Interviewer: The target is a proteophosphoglycan from Alphaproteobacteria, possibly a single domain of it, and the binder is a 90-residue minibinder.

The target sequence is: MAEERRSDMPSQDLDFNGDHPGDCGDLGISIDRQGRWFYHGTPINRKEMVCLFASVMHRAPDGGYLLITPGEMGRIEVEDVPFLAVEMFACGSGRDRVISFRTNMDEMVTVDAEHPLRIETGDGTGEPSPYVMVRNGLEARLTRSVYYDLVSQGWEEERGDEKVYGLWSSGIFFPLGRLDLSD

The starting binder is: GKREIYQKLANMLLLMAFEIKKYGDLKYLDIYSKEFFENAEKVKNKKLAEKFKEIVDNADKFTPEEVAKKLEKLLFKMYIHGVMFQDDSN

Folding the sequences together gives this model.
């Protein structure tokens, strides 16, 4: 005979938020530029823990980042982007090429209209910062080795009077710009 | 100190949820329950112990996946509410 659970949920403050998550403010969680996670300045070293937190991460309308669970939400600090793309896969050729990445959270993302590549150059002379959309405003920065693999998959196309270096994925051409890889 | 014990409690919740999901078996809840309650008592956090007890006492009414989600929710609450940094005299 079960029992014992009180069928009337305890009147504790467990899920106190009616129709929206309670705002708990700054959670003390941060993600640095190298994808390392911290809780009040102490590294979170268990991958399973950070993967769990990542699964409830959302981009706020103001451009910040939130963890949102049923009944609760709170803000985290992200220095650049929350994820890293640590492995690349390519299949097909030409305009039928499909590029995918695995993130440091072991999410797979296929480069397509919903998950575009973008290259940020800052002031136009700085080191390029390659990103891929993972989901709903959450991006991954490509690691250096993944970036070199990506560039090796590209080619030049003429568009008007310019030569644009880029690549196809999922029937879409993604410009990489004029990347000087003469090293 | 209390922060180290709270880290153990969080890690136990994480491990229980992970192993229950991986193996589909609620025995992993029972394996860690005694140690969880002992450590919750060391930090004198009665609310945390009560929430965990509710999960344990009602576990047979849920699938292993549902129990794992309840453990994960409790883990989130520990971090979201900052329990290891609360000024709990005693």
């Amino acid at each position: 005979m079960a029992e014992e659970r009180r069928s009337d949920m305890p009147s504790q403050d467990l899920d106190f938020n009616g129709d929206h998550p309670g705002d708990c403010g700054d959670l003390g969680i941060s993600i640095d530029r190298q994808g390392r996670w911290f809780y009040h300045g102490t590294p979170i070293n268990r991958k399973e823990m950070v993967c769990l937190f990542a699964s409830v991460m959302h981009r706020a309308p103001d451009g910040g980042y939130l963890l949102i669970t049923p009944g609760e939400m709170g803000r985290i600090e992200v220095e650049d982007v929350p994820f890293l793309a640590v492995e690349m896969f390519a299949c097909g050729s030409g305009r039928d090429r499909v590029i995918s990445f695995r993130t440091n959270m072991d999410e797979m993302v296929t480069v397509d209209a919903e998950h575009p590549l973008r290259i940020e150059t800052g002031d136009g002379t700085g080191e390029p910062s390659p990103y891929v959309m993972v989901r709903n405003g959450l991006e991954a920065r490509l690691t250096r080795s993944v970036y070199y693999d990506l560039v090796s998959q590209g080619w030049e196309e003429e568009r008007g009077d310019e030569k644009v270096y880029g690549l196809w994925s999922s029937g879409i051409f993604f410009p990489l710009g004029r990347l000087d890889l003469s090293d | 100190g209390k922060r180290e014990i709270y880290q153990k409690l969080a890690n136990m919740l994480l491990l229980m949820a992970f192993e229950i999901k991986k193996y589909g078996d609620l025995k992993y809840l029972d394996i860690y329950s005694k140690e969880f309650f002992e450590n919750a008592e060391k930090v004198k956090n009665k609310k945390l112990a009560e929430k965990f007890k509710e999960i344990v006492d009602n576990a047979d009414k849920f699938t292993p996946e549902e129990v794992a989600k309840k453990l994960e929710k409790l883990l989130f609450k520990m971090y979201i509410h900052g329990v290891m940094f609360q000024d709990d005299s005693n």

Where do they meet?

Designer: The target site combines hydrophobic helix residues (Met49, Leu52, Phe53, Val56) with strand and loop residues such as Tyr39, Thr69 and Leu27, and the charged Arg46, Glu48 and Glu72. The binder meets it with its first and fourth helices and the loop after the fourth. All structures and outcomes here are computed predictions, untested by experiment.

Interviewer: Does changing binder lysine 77 to arginine improve the fit?

Designer: No, predicted binding is about the same. Either side chain reaches from the fourth helix to form a salt bridge with target Glu72. The pose shifts, but the positive charges appear interchangeable. The starting design remains our reference, the best so far.

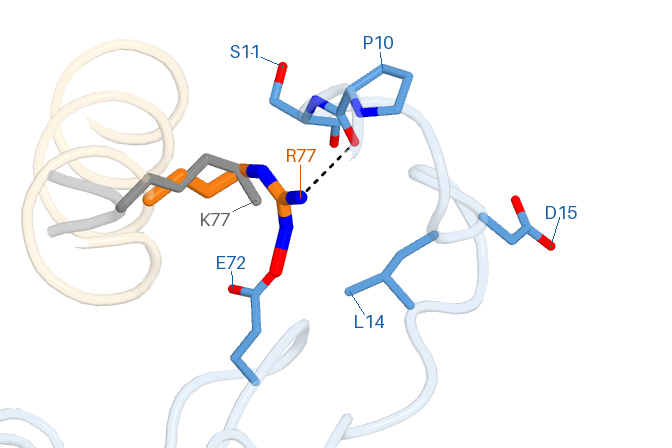
Binder lysine 77 to arginine near target Asp15 and Glu72, with the old side chain gray, the new one orange and target residues blue. Here and below, any dashes link polar atoms that lie close in one sampled model; some don't hold up in repeat predictions, and the text doesn't count them.

Interviewer: What affinity change is expected from leucine 14 to methionine with asparagine 58 to valine?

Designer: A predicted decrease. On the first helix, Met14 keeps leucine's contacts with target Arg46, Glu48 and Met49, while position 58, on the third, has no stable contact either way. Binder Asn11 loses its hydrogen bond to target Arg46, which may explain the drop, though neither replacement can be singled out.

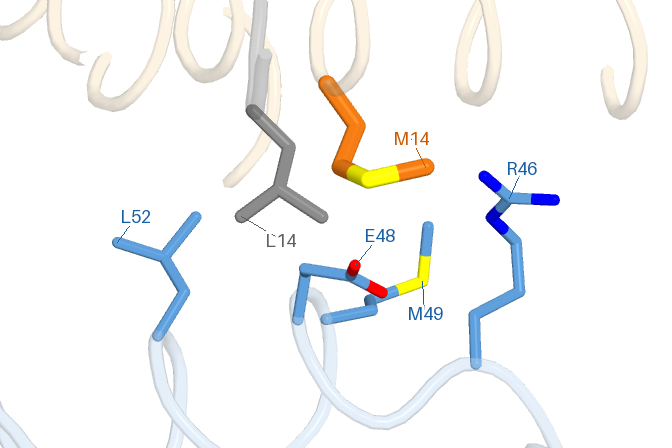
Binder leucine 14 to methionine, with target Arg46, Glu48, Met49 and Leu52.

Interviewer: How would you characterise lysine 73 to leucine?

Designer: Improved binding in the model. This fourth-helix lysine only grazes target Pro70, whereas leucine brushes Phe16 and Thr69 too. The pose shifts, and binder Phe18 leaves target Glu48. An uncharged side chain may suit these largely nonpolar neighbours, although such light contacts are only a partial explanation. This design becomes the reference.

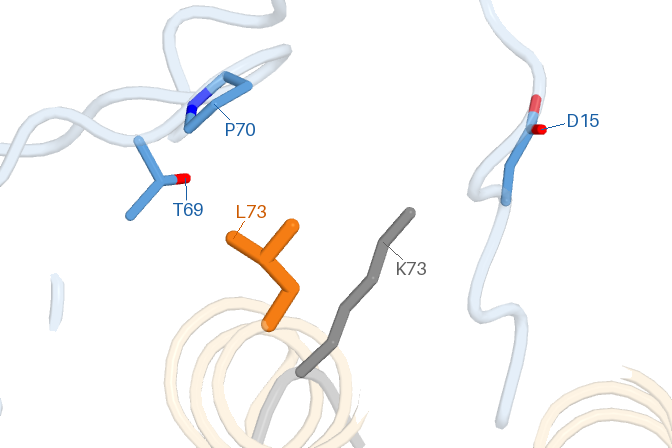
Binder lysine 73 to leucine, with target Asp15, Thr69 and Pro70.

Interviewer: Does glutamine 7 to asparagine with leucine 73 to isoleucine hurt binding?

Designer: Yes, it is predicted to. The shorter Asn7, on the first helix, gives up a faint contact with target Met49. Ile73, branched closer to the backbone, still skims target Pro70 but misses Phe16 and Thr69. Either loss could matter.

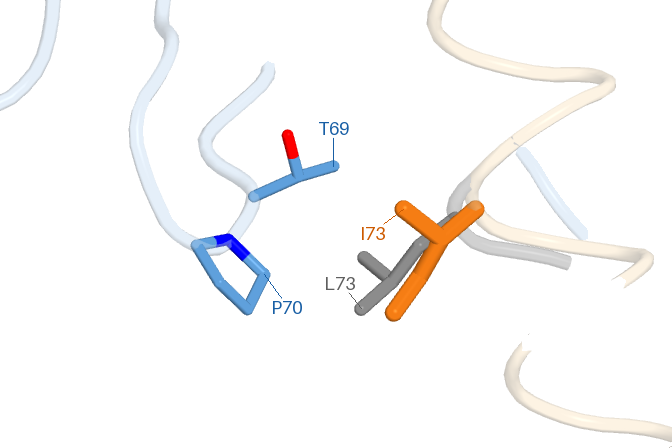
Binder leucine 73 to isoleucine, with target Thr69 and Pro70.

Interviewer: Should I prioritize leucine 14 to tyrosine with methionine 78 to glutamate?

Designer: No, predicted binding falls sharply. The binder cannot be placed reliably, so its new contacts are unknown. Tyrosine may crowd the space leucine fills against target Arg46, Glu48 and Met49, and glutamate puts a charge on the fourth helix where methionine grazes target Tyr39. Either or both could be responsible.

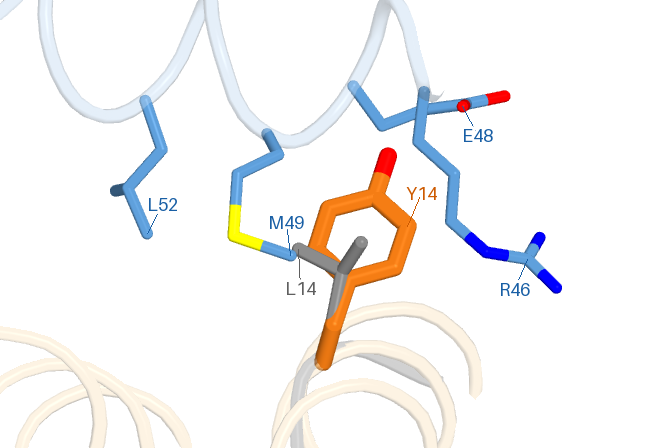
Binder leucine 14 to tyrosine, laid onto the reference pose beside target Arg46, Glu48 and Met49.

Interviewer: Does histidine 81 to arginine improve complementarity?

Designer: No, modelled binding is essentially unchanged. On the fourth helix, histidine rests against target Glu72 and hydrogen-bonds to it, while arginine forms a salt bridge instead. It looks like an even trade, and the reference keeps His81.

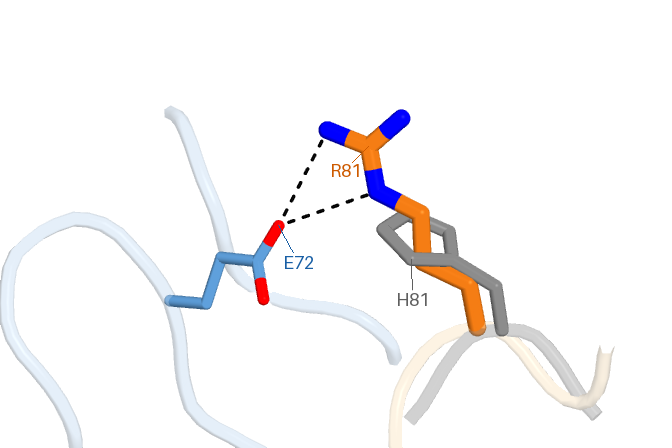
Binder histidine 81 to arginine beside target Glu72, with the old binder laid onto the new pose.

Interviewer: What is the expected affinity change for valine 43 to leucine?

Designer: None to speak of is predicted. Neither residue at this second-helix position holds a contact with the target. Binder Leu75 loses its contact with target Met49 at no apparent cost. Val43 stays.

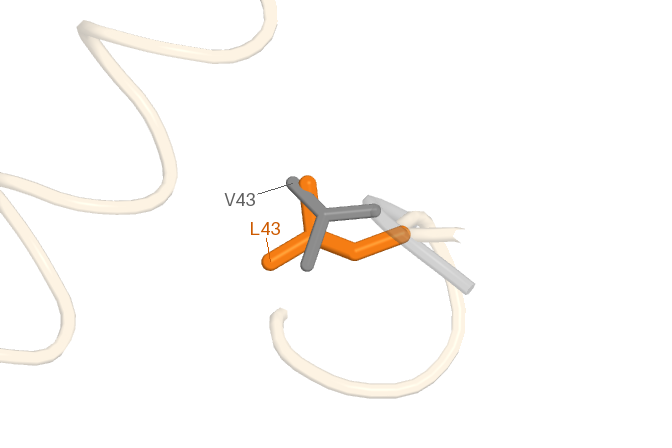
Binder valine 43 to leucine, with the old binder laid onto the new pose.

Interviewer: Characterise the outcome of leucine 14 to tryptophan.

Designer: Severely impaired binding, by prediction. Leucine lies against target Arg46, Glu48 and Met49, but with tryptophan no dependable arrangement emerges. This replacement comes alone, so position 14 itself matters. A large ring probably does not fit, which is also consistent with the tyrosine design.

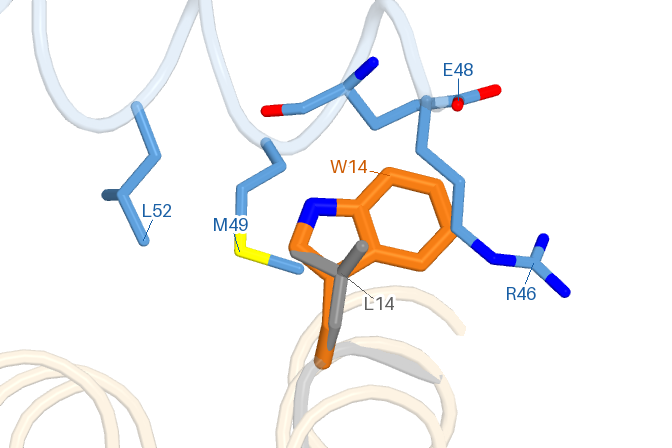
Binder leucine 14 to tryptophan, laid onto the reference pose beside target Arg46, Glu48 and Met49.

Interviewer: Does phenylalanine 76 to serine with glutamine 86 to histidine hurt?

Designer: Yes, predicted binding suffers badly, and the pose becomes uncertain. Phe76, on the fourth helix, covers target Phe53, Val56 and Thr69, whereas the binder's loop residue Gln86 has no lasting contact. Losing that hydrophobic cover is the likelier cause, though this pair cannot establish it.

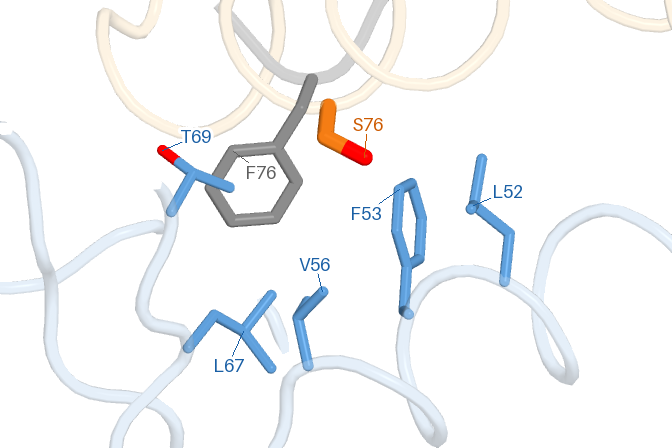
Binder phenylalanine 76 to serine, with target Leu52, Phe53, Val56 and Thr69.

Interviewer: Should I prioritize leucine 48 to phenylalanine with phenylalanine 76 to methionine?

Designer: Yes, predicted binding rises. In a shifted pose, Met76 keeps target Phe53, Val56 and Thr69 and adds Leu52, which binder Leu75 now reaches too. Flexible methionine may follow this surface better than a rigid ring. Binder position 48, on the third helix, has no stable target contact before or after but could act indirectly, so the credit belongs to the pair. Both enter the reference.

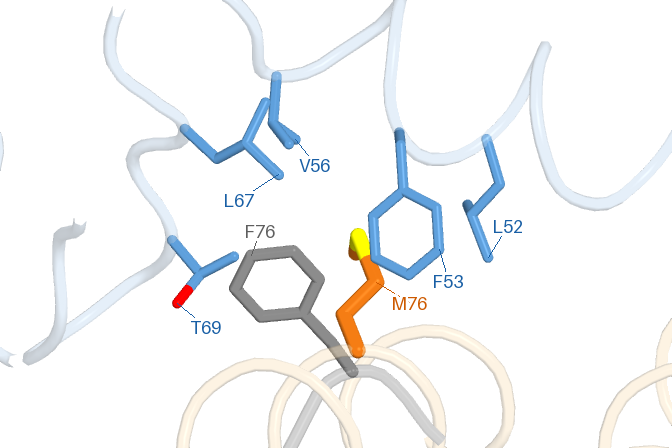
Binder phenylalanine 76 to methionine, with target Leu52, Phe53, Val56 and Thr69.

Interviewer: Does isoleucine 80 to phenylalanine improve complementarity?

Designer: Yes, computed binding improves. From the fourth helix, isoleucine contacts target Cys24, Leu27 and Thr69. The ring retains these and extends to Leu67, Glu72 and Met73, apparently filling space that isoleucine leaves open. As the pose adjusts, binder Phe18 regains target Glu48, and binder Leu75 loses target Met49. This is the new reference.

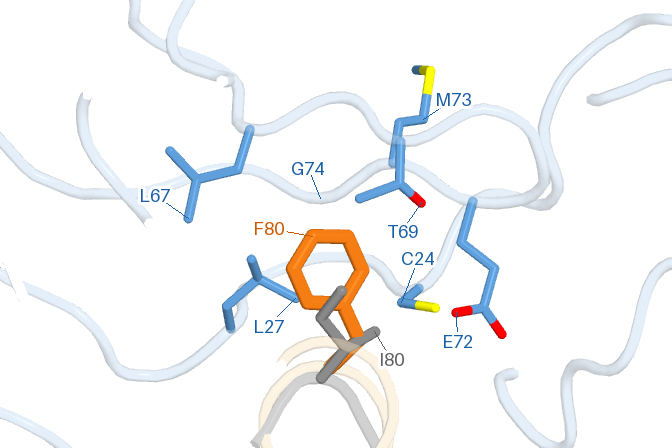
Binder isoleucine 80 to phenylalanine, with target Cys24, Leu27, Leu67, Thr69, Glu72 and Met73.

Interviewer: What affinity change should I expect from methionine 76 to serine?

Designer: A large predicted decrease. Methionine sits snugly against target Leu52, Phe53, Val56 and Thr69. Serine loses Val56 and scarcely reaches the others, so it seems too small and polar for this patch.

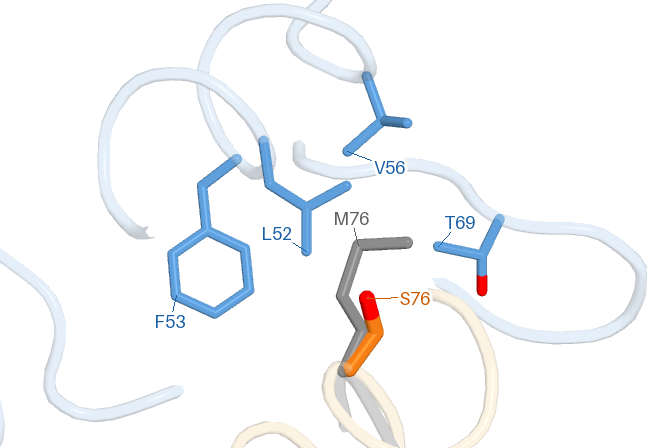
Binder methionine 76 to serine, with target Leu52, Phe53, Val56 and Thr69.

Interviewer: And how would you describe methionine 76 to arginine?

Designer: Greatly impaired binding in the model, with no trustworthy pose to inspect. Arginine has the length serine lacks, but would bring a charge onto the hydrophobic patch that methionine covers. Reach alone is apparently not enough.

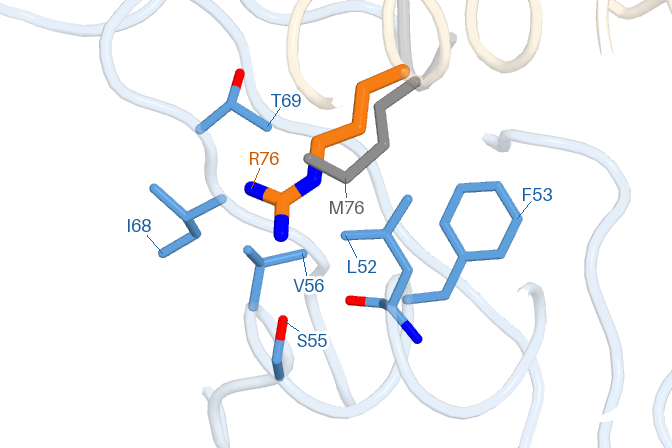
Binder methionine 76 to arginine, laid onto the reference pose beside target Leu52, Phe53, Val56 and Thr69.

Interviewer: Does phenylalanine 85 to proline hurt binding?

Designer: Yes, the predicted loss is large. From the binder's loop, Phe85 leans on target Tyr39 and His40. Proline holds neither, and its constrained backbone may also reshape the loop. The pose shifts, bringing binder Gln86 against target His40, while binder Asn11 loses both its packing and its hydrogen bond with target Arg46.

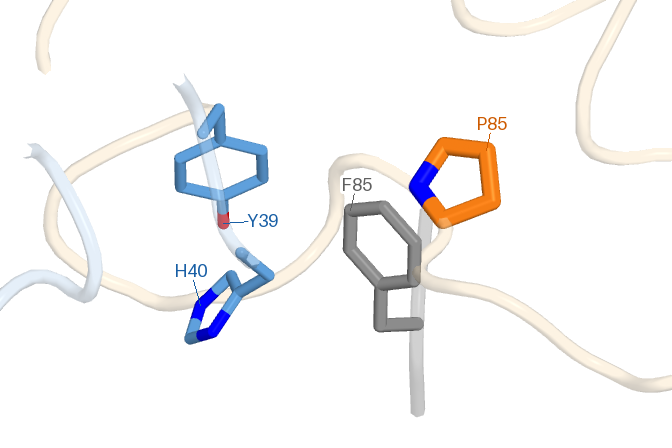
Binder phenylalanine 85 to proline, with target Tyr39 and His40.

Interviewer: Is methionine 78 to phenylalanine worth prioritizing?

Designer: No, predicted binding falls. Both side chains merely brush target Tyr39, so the ring adds no evident contact. Meanwhile binder Lys77 stops packing against target Glu72, which may contribute to the decline.

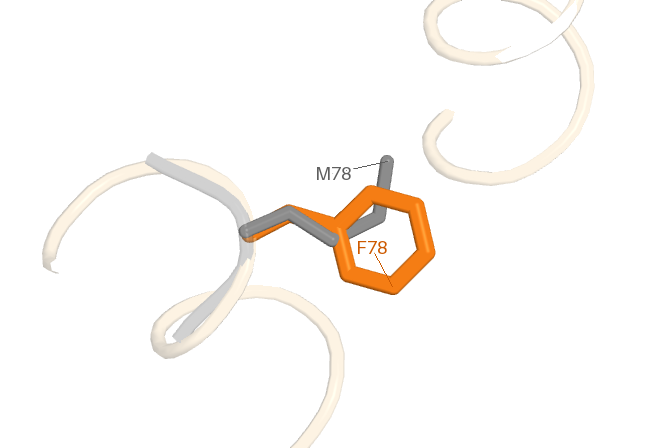
Binder methionine 78 to phenylalanine in close-up.

Interviewer: Which design ranks best overall?

Designer: The one combining leucine 48 to phenylalanine, lysine 73 to leucine, phenylalanine 76 to methionine and isoleucine 80 to phenylalanine. It is predicted to bind far better than the start, with a confidently modelled interface.

Its sequence is: GKREIYQKLANMLLLMAFEIKKYGDLKYLDIYSKEFFENAEKVKNKKFAEKFKEIVDNADKFTPEEVAKKLELLLMKMYFHGVMFQDDSN

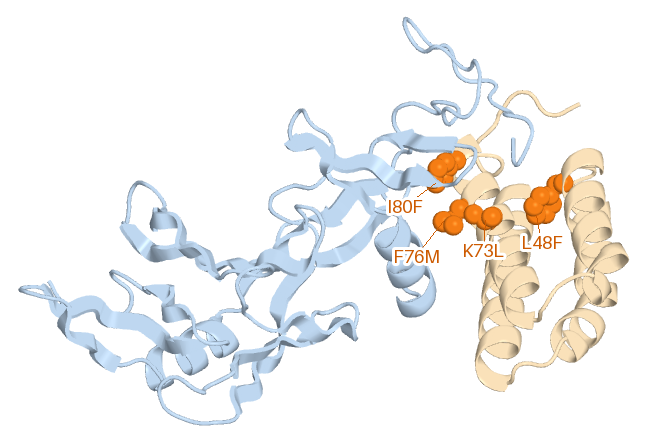
The whole final complex, with the target pale blue, the binder pale orange and side chains that differ from the start as orange spheres.

Interviewer: So what does this target want from a binder?

Designer: The predictions favor a hydrophobic face on the fourth helix. That means leucine at 73 beside target Thr69, phenylalanine at 80 reaching target Leu27, Leu67 and Met73, and a sizeable nonpolar residue at 76 over target Leu52, Phe53 and Val56. Methionine does best there, in company with binder Phe48. On either side, they favor leucine at 14 and a phenylalanine at 85 against target Tyr39 and His40.

Target Glu72 accepts lysine or arginine at binder position 77, and histidine or arginine at 81. The best design also keeps hydrogen bonds from binder Asn11 to target Arg46 and, involving the backbone, from binder Tyr79 to target Tyr39, though neither position is varied.

The predictions argue against large rings at 14, serine or arginine at 76, phenylalanine at 78 and proline at 85.